Target, a bacterial CBS domain-containing protein (possibly a single domain of it): MKTLHPFAIASNDRLQASALANQLNPYDNALEAMMDFSHSARMVISADMPAPDASALMQSEHSALHFVINARHEMLGIITQELLAPDNLLKLVDKAHQPSSWTVFDLMLPREQLQALAYDEVANASVADVLQSLRHSRENYFAVVDTQTHQIRGLLSLADISHRLNVGQLREDKGGNLLNILRQINTSHGLVQQIA

Starting design, an 86-residue minibinder: MISKEEFERRFEELMREFDEEFERKLREGASFYELFEVLMKYHFRFAELAELYEFAEEFRKRFKKRFRELYALMMAAEERRERARR

The predicted pose of the binder on its target:
Amino acid sequence: MKTLHPFAIASNDRLQASALANQLNPYDNALEAMMDFSHSARMVISADMPAPDASALMQSEHSALHFVINARHEMLGIITQELLAPDNLLKLVDKAHQPSSWTVFDLMLPREQLQALAYDEVANASVADVLQSLRHSRENYFAVVDTQTHQIRGLLSLADISHRLNVGQLREDKGGNLLNILRQINTSHGLVQQIA
Amino acid sequence: MISKEEFERRFEELMREFDEEFERKLREGASFYELFEVLMKYHFRFAELAELYEFAEEFRKRFKKRFRELYALMMAAEERRERARR
Repeated sequence: MKTLHPFAIASNDRLQASALANQLNPYDNALEAMMDFSHSARMVISADMPAPDASALMQSEHSALHFVINARHEMLGIITQELLAPDNLLKLVDKAHQPSSWTVFDLMLPREQLQALAYDEVANASVADVLQSLRHSRENYFAVVDTQTHQIRGLLSLADISHRLNVGQLREDKGGNLLNILRQINTSHGLVQQIA
Repeated sequence: MISKEEFERRFEELMREFDEEFERKLREGASFYELFEVLMKYHFRFAELAELYEFAEEFRKRFKKRFRELYALMMAAEERRERARR
């Protein structure tokens, strides 16, 4: 048993000036790029929720991701801020007869279209390895699954990673090669998004 | 298919209605949900109109630009409401 000795904060005690920036570098461990569900409140959203309600909810909560569930709590897919953004909405053609009838189900990335990487594989990869895999597979997202527990541990998002790499590049240097690569990746995936 | 002149007339009327309805609802303090419904209503109305004219590409660019602008106004209005609740 140890006795602890509380004290009053002194006037010269300061907040640590740690980087609160969400920047990434290509050589960082790929887990740094993962939206990690173990470090934030896991959020689920009903597939039946109207799309405008989901947009407002995610903005007010500043959330990047929700799992989409049905009434039986079965995971049906994912919804992200990119999937609710204007560029994705403008791709909708003849999906509904009433604007208010658009739901999270209509806009989500279905589970059947979500590819995964094993957690251990991601833990031994770099951010650059993940980006290259997303590019070659033409995927916007990978789930990260712990194959021993069958738990989804997080998500890797091309748009999120590309943004965070750009923030990192702007702080450390303004090298054109990395930014050009990121633009090519984003342009390629942005041109090839299909809604069934 | 309709003529170029008929399409242009209907397109300009649609864009005017889009601006008028959205801006009126925004001034009246319409909810995020009501503004979102206006955006999608006019998106599908434009999609239907564009099916009637083979050479609608430049008009599609104009519609999408306006859609994105009004979407940004909707997001800004929601942010102001969030700040007011503080």

The target's site includes helical residues from A51 to Q59 and from L84 to D94, followed by a loop running out to W102. It mixes nonpolar side chains, such as L89 and L90, with acidic ones, such as D87 and D94. The binder faces it with helices 2 and 3.

All structures and effects on binding described here come from computation rather than measurement. Each round compares one binder substitution with the baseline, the best design up to that point.

## Round 1: position 36

Q: What does F to T at position 36, in helix 2, do?

A: Predicted affinity decreases sharply. F36 rests against the target's A51, P52 and L89, whereas the threonine variant cannot be placed reliably on the target. A small, partly polar side chain probably cannot bridge these nonpolar residues. F36 stays.

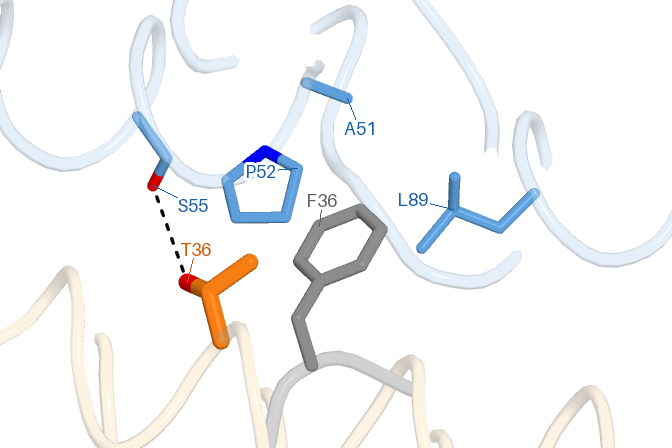
F to T at position 36, with the old side chain in gray, the new one in orange, and target residues A51, P52, S55 and L89 in blue. Here and below, any dashes link polar atoms that lie close in one sampled model; the text follows the consensus of the predictions, so the two can differ.

## Round 2: position 37

Q: How does E to F at position 37, the next residue along, fare?

A: It is predicted to be very harmful. E37 touches the target's loop residue S100, and with phenylalanine no convincing complex emerges. A bulky nonpolar ring may fit poorly beside this polar part of the loop. The baseline keeps E37.

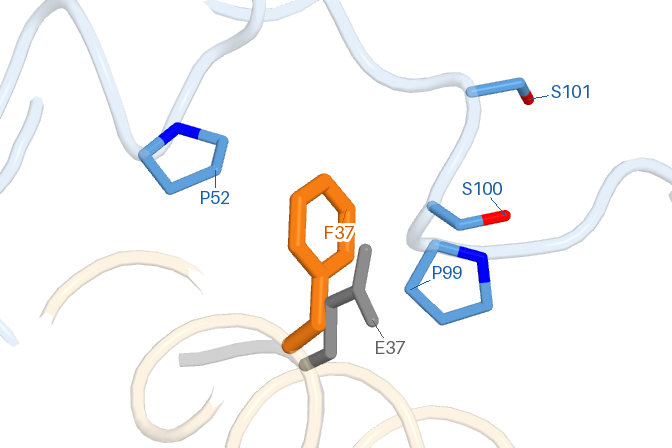
E to F at position 37, with target residues P52, P99, S100 and S101.

## Round 3: position 71

Q: What follows from Y to A at position 71, in helix 3?

A: There is a large decrease in predicted affinity. Y71 hydrogen bonds to the backbone of target L84 and lies against P86 and L89. Alanine has neither the hydroxyl nor the ring, which may explain why the binder's placement becomes uncertain. Y71 remains.

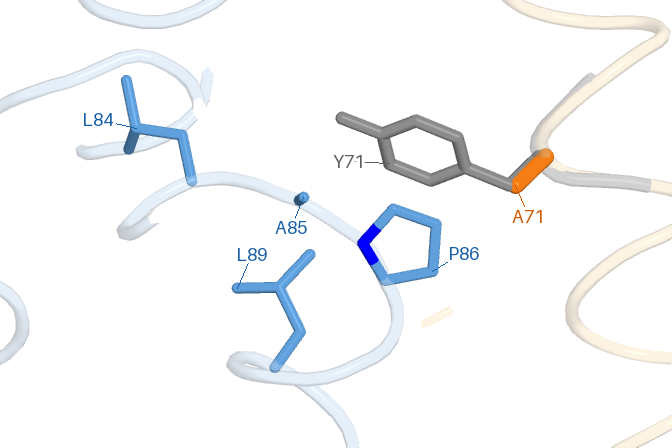
Y to A at position 71, overlaid on the earlier design's pose, with target residues L84, A85, P86 and L89.

## Round 4: position 68

Q: What is the effect of R to E at position 68, also in helix 3?

A: Predicted affinity decreases. R68 forms a salt bridge with target D87 and touches L90, while the variant has no dependable bound arrangement. Glutamate would put a negative charge near D87, plausibly turning attraction into repulsion. R68 is retained.

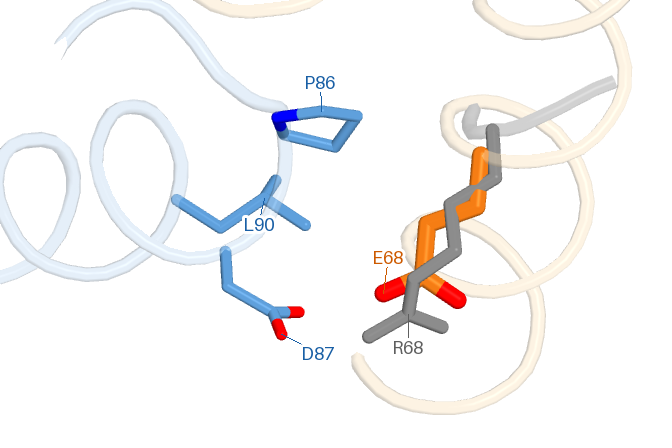
R to E at position 68, with target residues P86, D87 and L90.

## Round 5: position 44

Q: How does the design respond to F to D at position 44, in helix 2?

A: The substitution is predicted to be harmful. F44 contacts the target's L92, V93 and W102, but with aspartate it is unclear how the binder sits. A short, charged side chain seems poorly matched to those nonpolar neighbors. The baseline is unchanged.

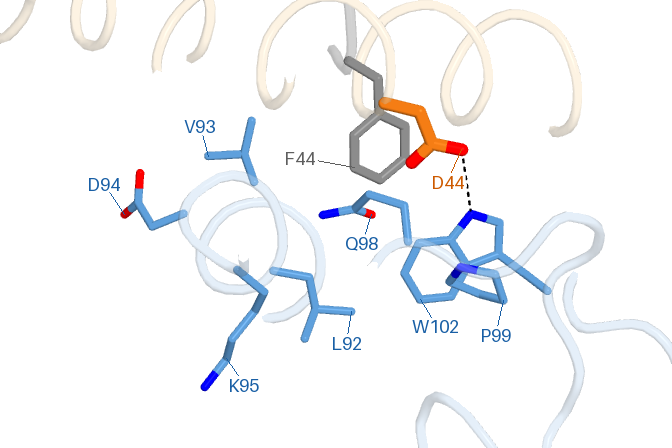
F to D at position 44, with target residues including L92, V93, D94 and W102.

## Round 6: position 43

Q: What happens with H to L at position 43, in helix 2?

A: Predicted affinity increases, and L43 joins the baseline. H43 touches target L90 and hydrogen bonds to the backbone of L92. Leucine gives up that bond but nestles against L90, L92 and V93. The binder also shifts, bringing its A47 against target V93. A better nonpolar fit appears to outweigh the lost hydrogen bond.

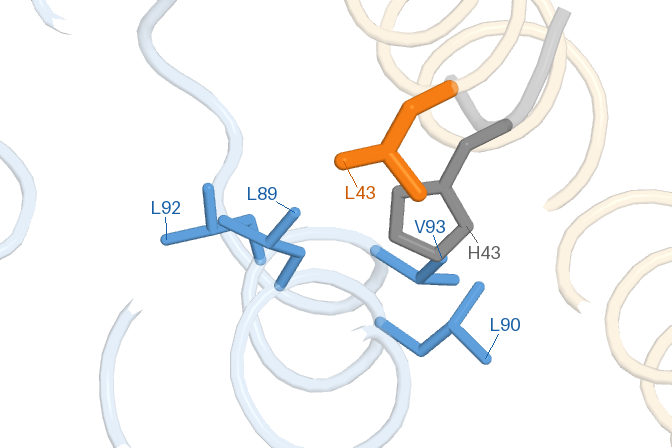
H to L at position 43, with target residues L89, L90, L92 and V93.

## Round 7: position 32

Q: What does F to Y at position 32, in helix 2, change?

A: Predicted affinity increases greatly, and Y32 is carried forward. Tyrosine keeps the ring's contacts with target S55 and A56, adds a hydrogen bond to S55 and reaches Q59.

The binder moves again: its Y33, E37 and L43 gain contacts with target A56, P52 and L89, respectively, while its A47 leaves target V93 and its M75 draws back from target Q59. The added hydroxyl probably contributes both directly and through this repositioning.

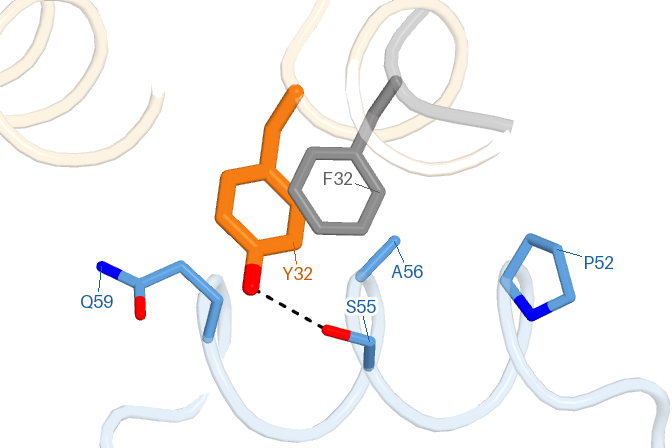
F to Y at position 32, with target residues P52, S55, A56 and Q59.

## Round 8: position 37

Q: How does E to D at position 37 compare with the baseline?

A: It is predicted to be harmless, with no clear gain. Both acids touch target P52, although binder R60 loses contact with target V93. Taken with the phenylalanine result, this suggests that the position accepts a shorter acid more readily than a large ring. E37 stays.

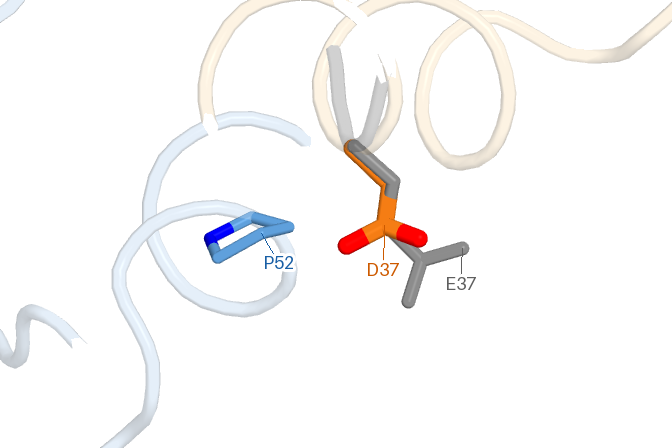
E to D at position 37, with target residue P52.

## Round 9: position 67

Q: What comes of F to V at position 67, in helix 3?

A: Predicted affinity decreases. F67 spans the target's P86, L89 and L90, but valine misses L89. Binder R68 and Y71 gain contacts with target P86 and A85, while binder L43 and R60 lose theirs with target L92 and V93. Though nonpolar, valine is probably too small to cover this patch, and F67 is kept.

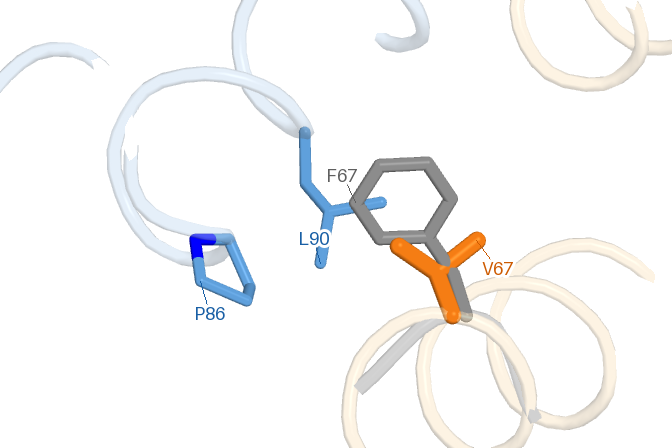
F to V at position 67, with the old binder overlaid on the new pose beside target residues P86 and L90.

## Round 10: position 71

Q: What about Y to M at position 71?

A: It is predicted to be strongly harmful. Methionine still touches target P86 and L89, and binder F44 picks up target P99, but the hydrogen bond to the target's L84 backbone disappears. Nonpolar contact alone seems unable to replace tyrosine's rigid ring and hydroxyl. The baseline holds.

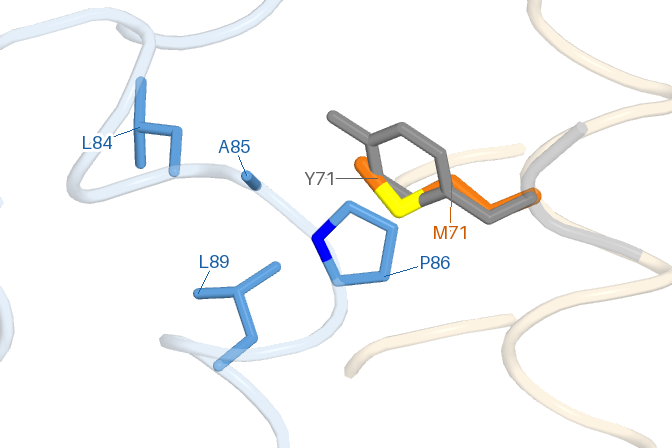
Y to M at position 71, with target residues L84, A85, P86 and L89.

## Round 11: position 71

Q: And Y to S at position 71?

A: Predicted affinity decreases steeply. Serine retains contact with target P86 but loses L89 and the bond to L84. Elsewhere, binder Y33 gains a hydrogen bond to target D53, binder F44 meets target P99, and binder F36 leaves target A51. A hydroxyl apparently needs tyrosine's reach to be useful here. Y71 stays.

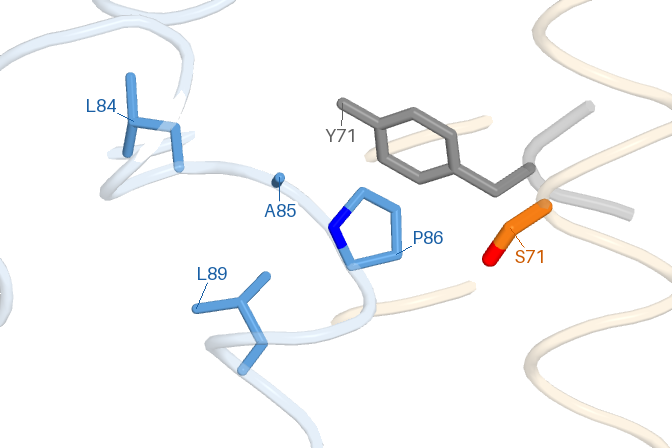
Y to S at position 71, with target residues L84, A85, P86 and L89.

## Round 12: position 60

Q: How does R to E at position 60, in helix 3, turn out?

A: Predicted affinity is about the same. R60 touches target V93 and forms a salt bridge with D94. Glutamate instead places a like charge near D94, and binder K64 loses its own salt bridge to that residue. These changes look unfavorable, so the contacts do not explain the result. The baseline retains R60.

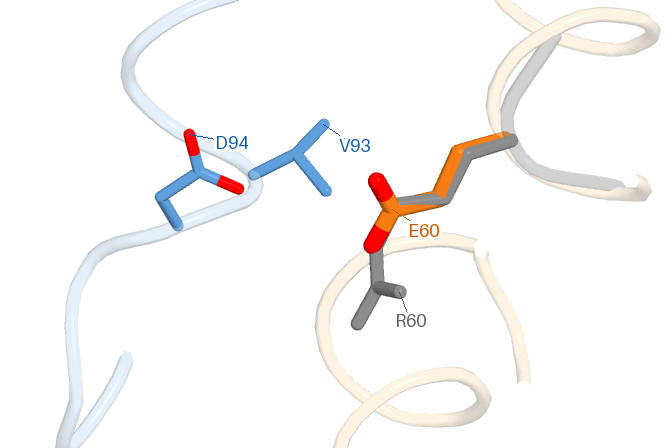
R to E at position 60, with target residues V93 and D94.

## Round 13: position 75

Q: What results from M to S at position 75, farther along helix 3?

A: This substitution is predicted to be harmful. M75 only grazes target Q59, and serine makes no consistent contact with the target. So small a difference explains little, though serine's weaker tendency to form helices could contribute. M75 remains.

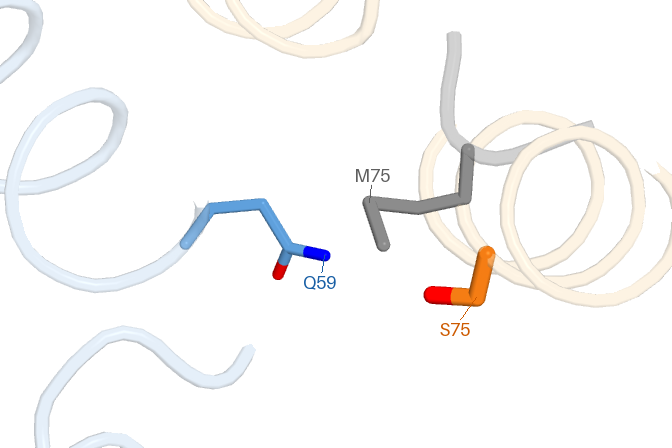
M to S at position 75, with target residue Q59.

## Round 14: position 44

Q: What does F to R at position 44 do?

A: It is predicted to be helpful, and R44 enters the baseline. Both side chains lie against target W102, so the new contacts arise elsewhere: binder A47, R68 and Y71 meet target V93, P86 and A85, respectively. Arginine's long, flexible chain may maintain contact with the tryptophan while letting the rest of the binder settle more closely.

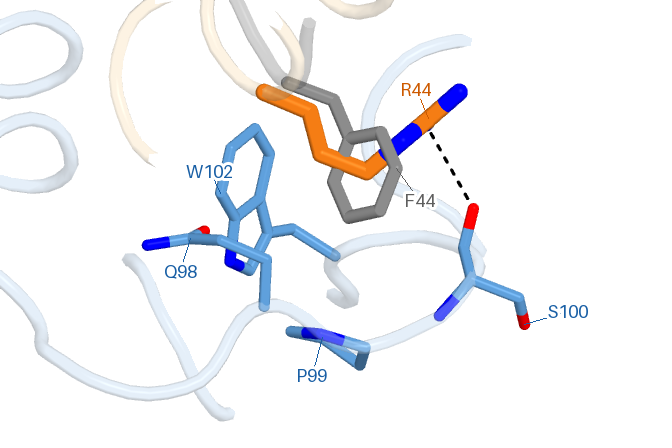
F to R at position 44, with target residues Q98, P99, S100 and W102.

## Round 15: position 43

Q: How does L to F at position 43 fare?

A: Predicted affinity decreases markedly. Phenylalanine touches the same target residues as leucine: L89, L90, L92, V93 and W102. Around it, however, binder M40 loses target L89, binder R60 loses target V93, and binder R44 trades target W102 for S100. The larger ring seems to disturb its neighbors' fit. L43 is kept.

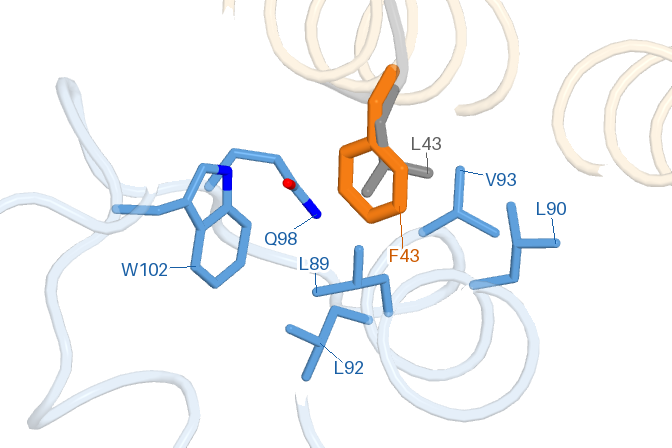
L to F at position 43, with target residues L89, L90, L92, V93, Q98 and W102.

## Round 16: position 44

Q: What is the effect of R to M at position 44?

A: It is predicted to be harmless but offers no clear advantage, so R44 stays. Methionine preserves the contact with target W102 and adds S101, while binder A47 loses target V93. Since an uncharged residue does about as well, length and flexibility probably matter more here than positive charge.

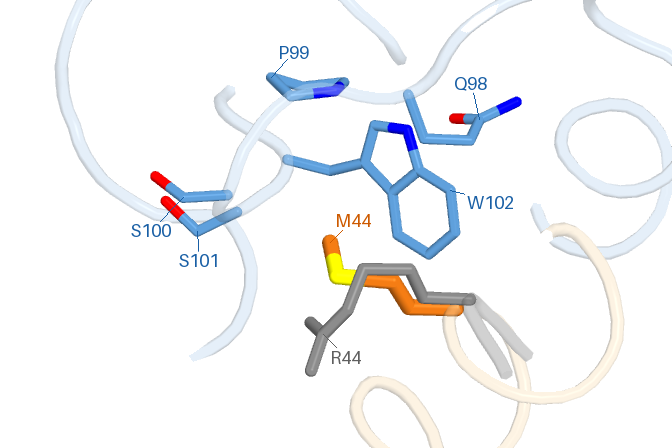
R to M at position 44, with target residues Q98, P99, S100, S101 and W102.

## Round 17: position 43

Q: What happens with L to Y at position 43?

A: A large decrease in predicted affinity follows. L43 sits among the target's L89, L90, L92, V93 and W102, whereas the tyrosine variant yields no trustworthy complex. Histidine, phenylalanine and tyrosine all trail leucine, suggesting that this nonpolar spot accommodates a branched side chain better than a flat ring. L43 remains.

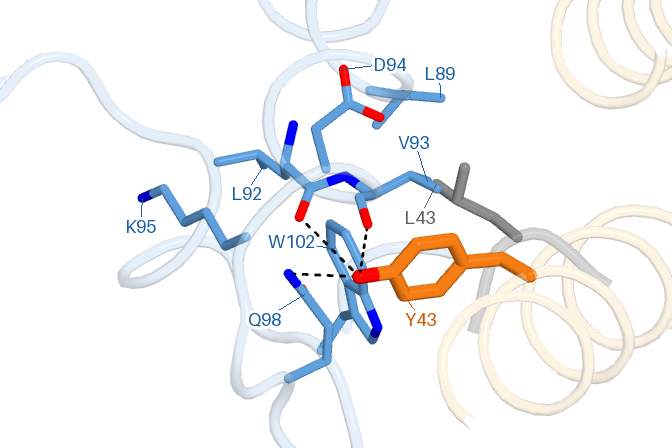
L to Y at position 43, with target residues including L89, L92, V93 and W102.

## What this target wants from a binder

The best design overall carries F to Y at position 32, H to L at position 43 and F to R at position 44. Its predicted affinity is far above that of the starting design, and its interface is modelled with confidence.

Final sequence: MISKEEFERRFEELMREFDEEFERKLREGASYYELFEVLMKYLRRFAELAELYEFAEEFRKRFKKRFRELYALMMAAEERRERARR

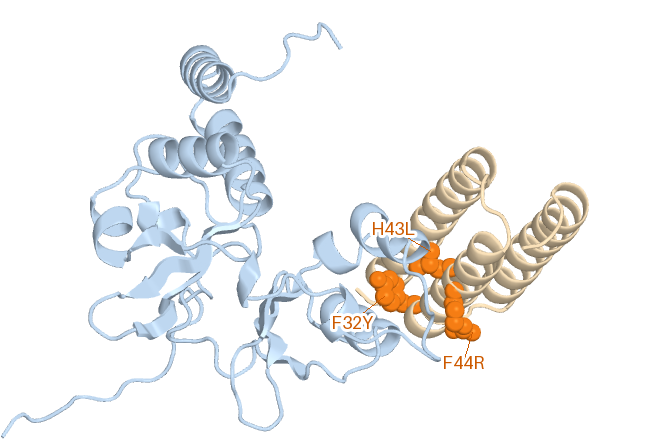
The whole final complex, with the target in pale blue, the binder in pale orange, and the side chains that differ from the start as orange spheres.

The predictions favor a nonpolar core with carefully matched shapes. Binder F36 bridges target P52 and L89, and binder F67 covers target P86, L89 and L90; the smaller replacements tried at these positions lower predicted affinity. At binder position 43, leucine is preferred to every ring tried.

Tyrosines are favored where a ring can rest on the target while its hydroxyl makes a hydrogen bond. Binder Y32 does this with target S55, and binder Y71 with the backbone of target L84. Alanine, methionine and serine are all predicted to be very poor replacements for Y71.

Beside target W102, the predictions favor a long, flexible arginine or methionine at binder position 44. Charge matters unevenly: binder R68 is preferred to glutamate opposite target D87, yet the same reversal at binder position 60 makes little difference. The remaining choices to avoid, on these predictions, are phenylalanine at binder position 37, where either acid serves, aspartate at position 44 and serine at position 75.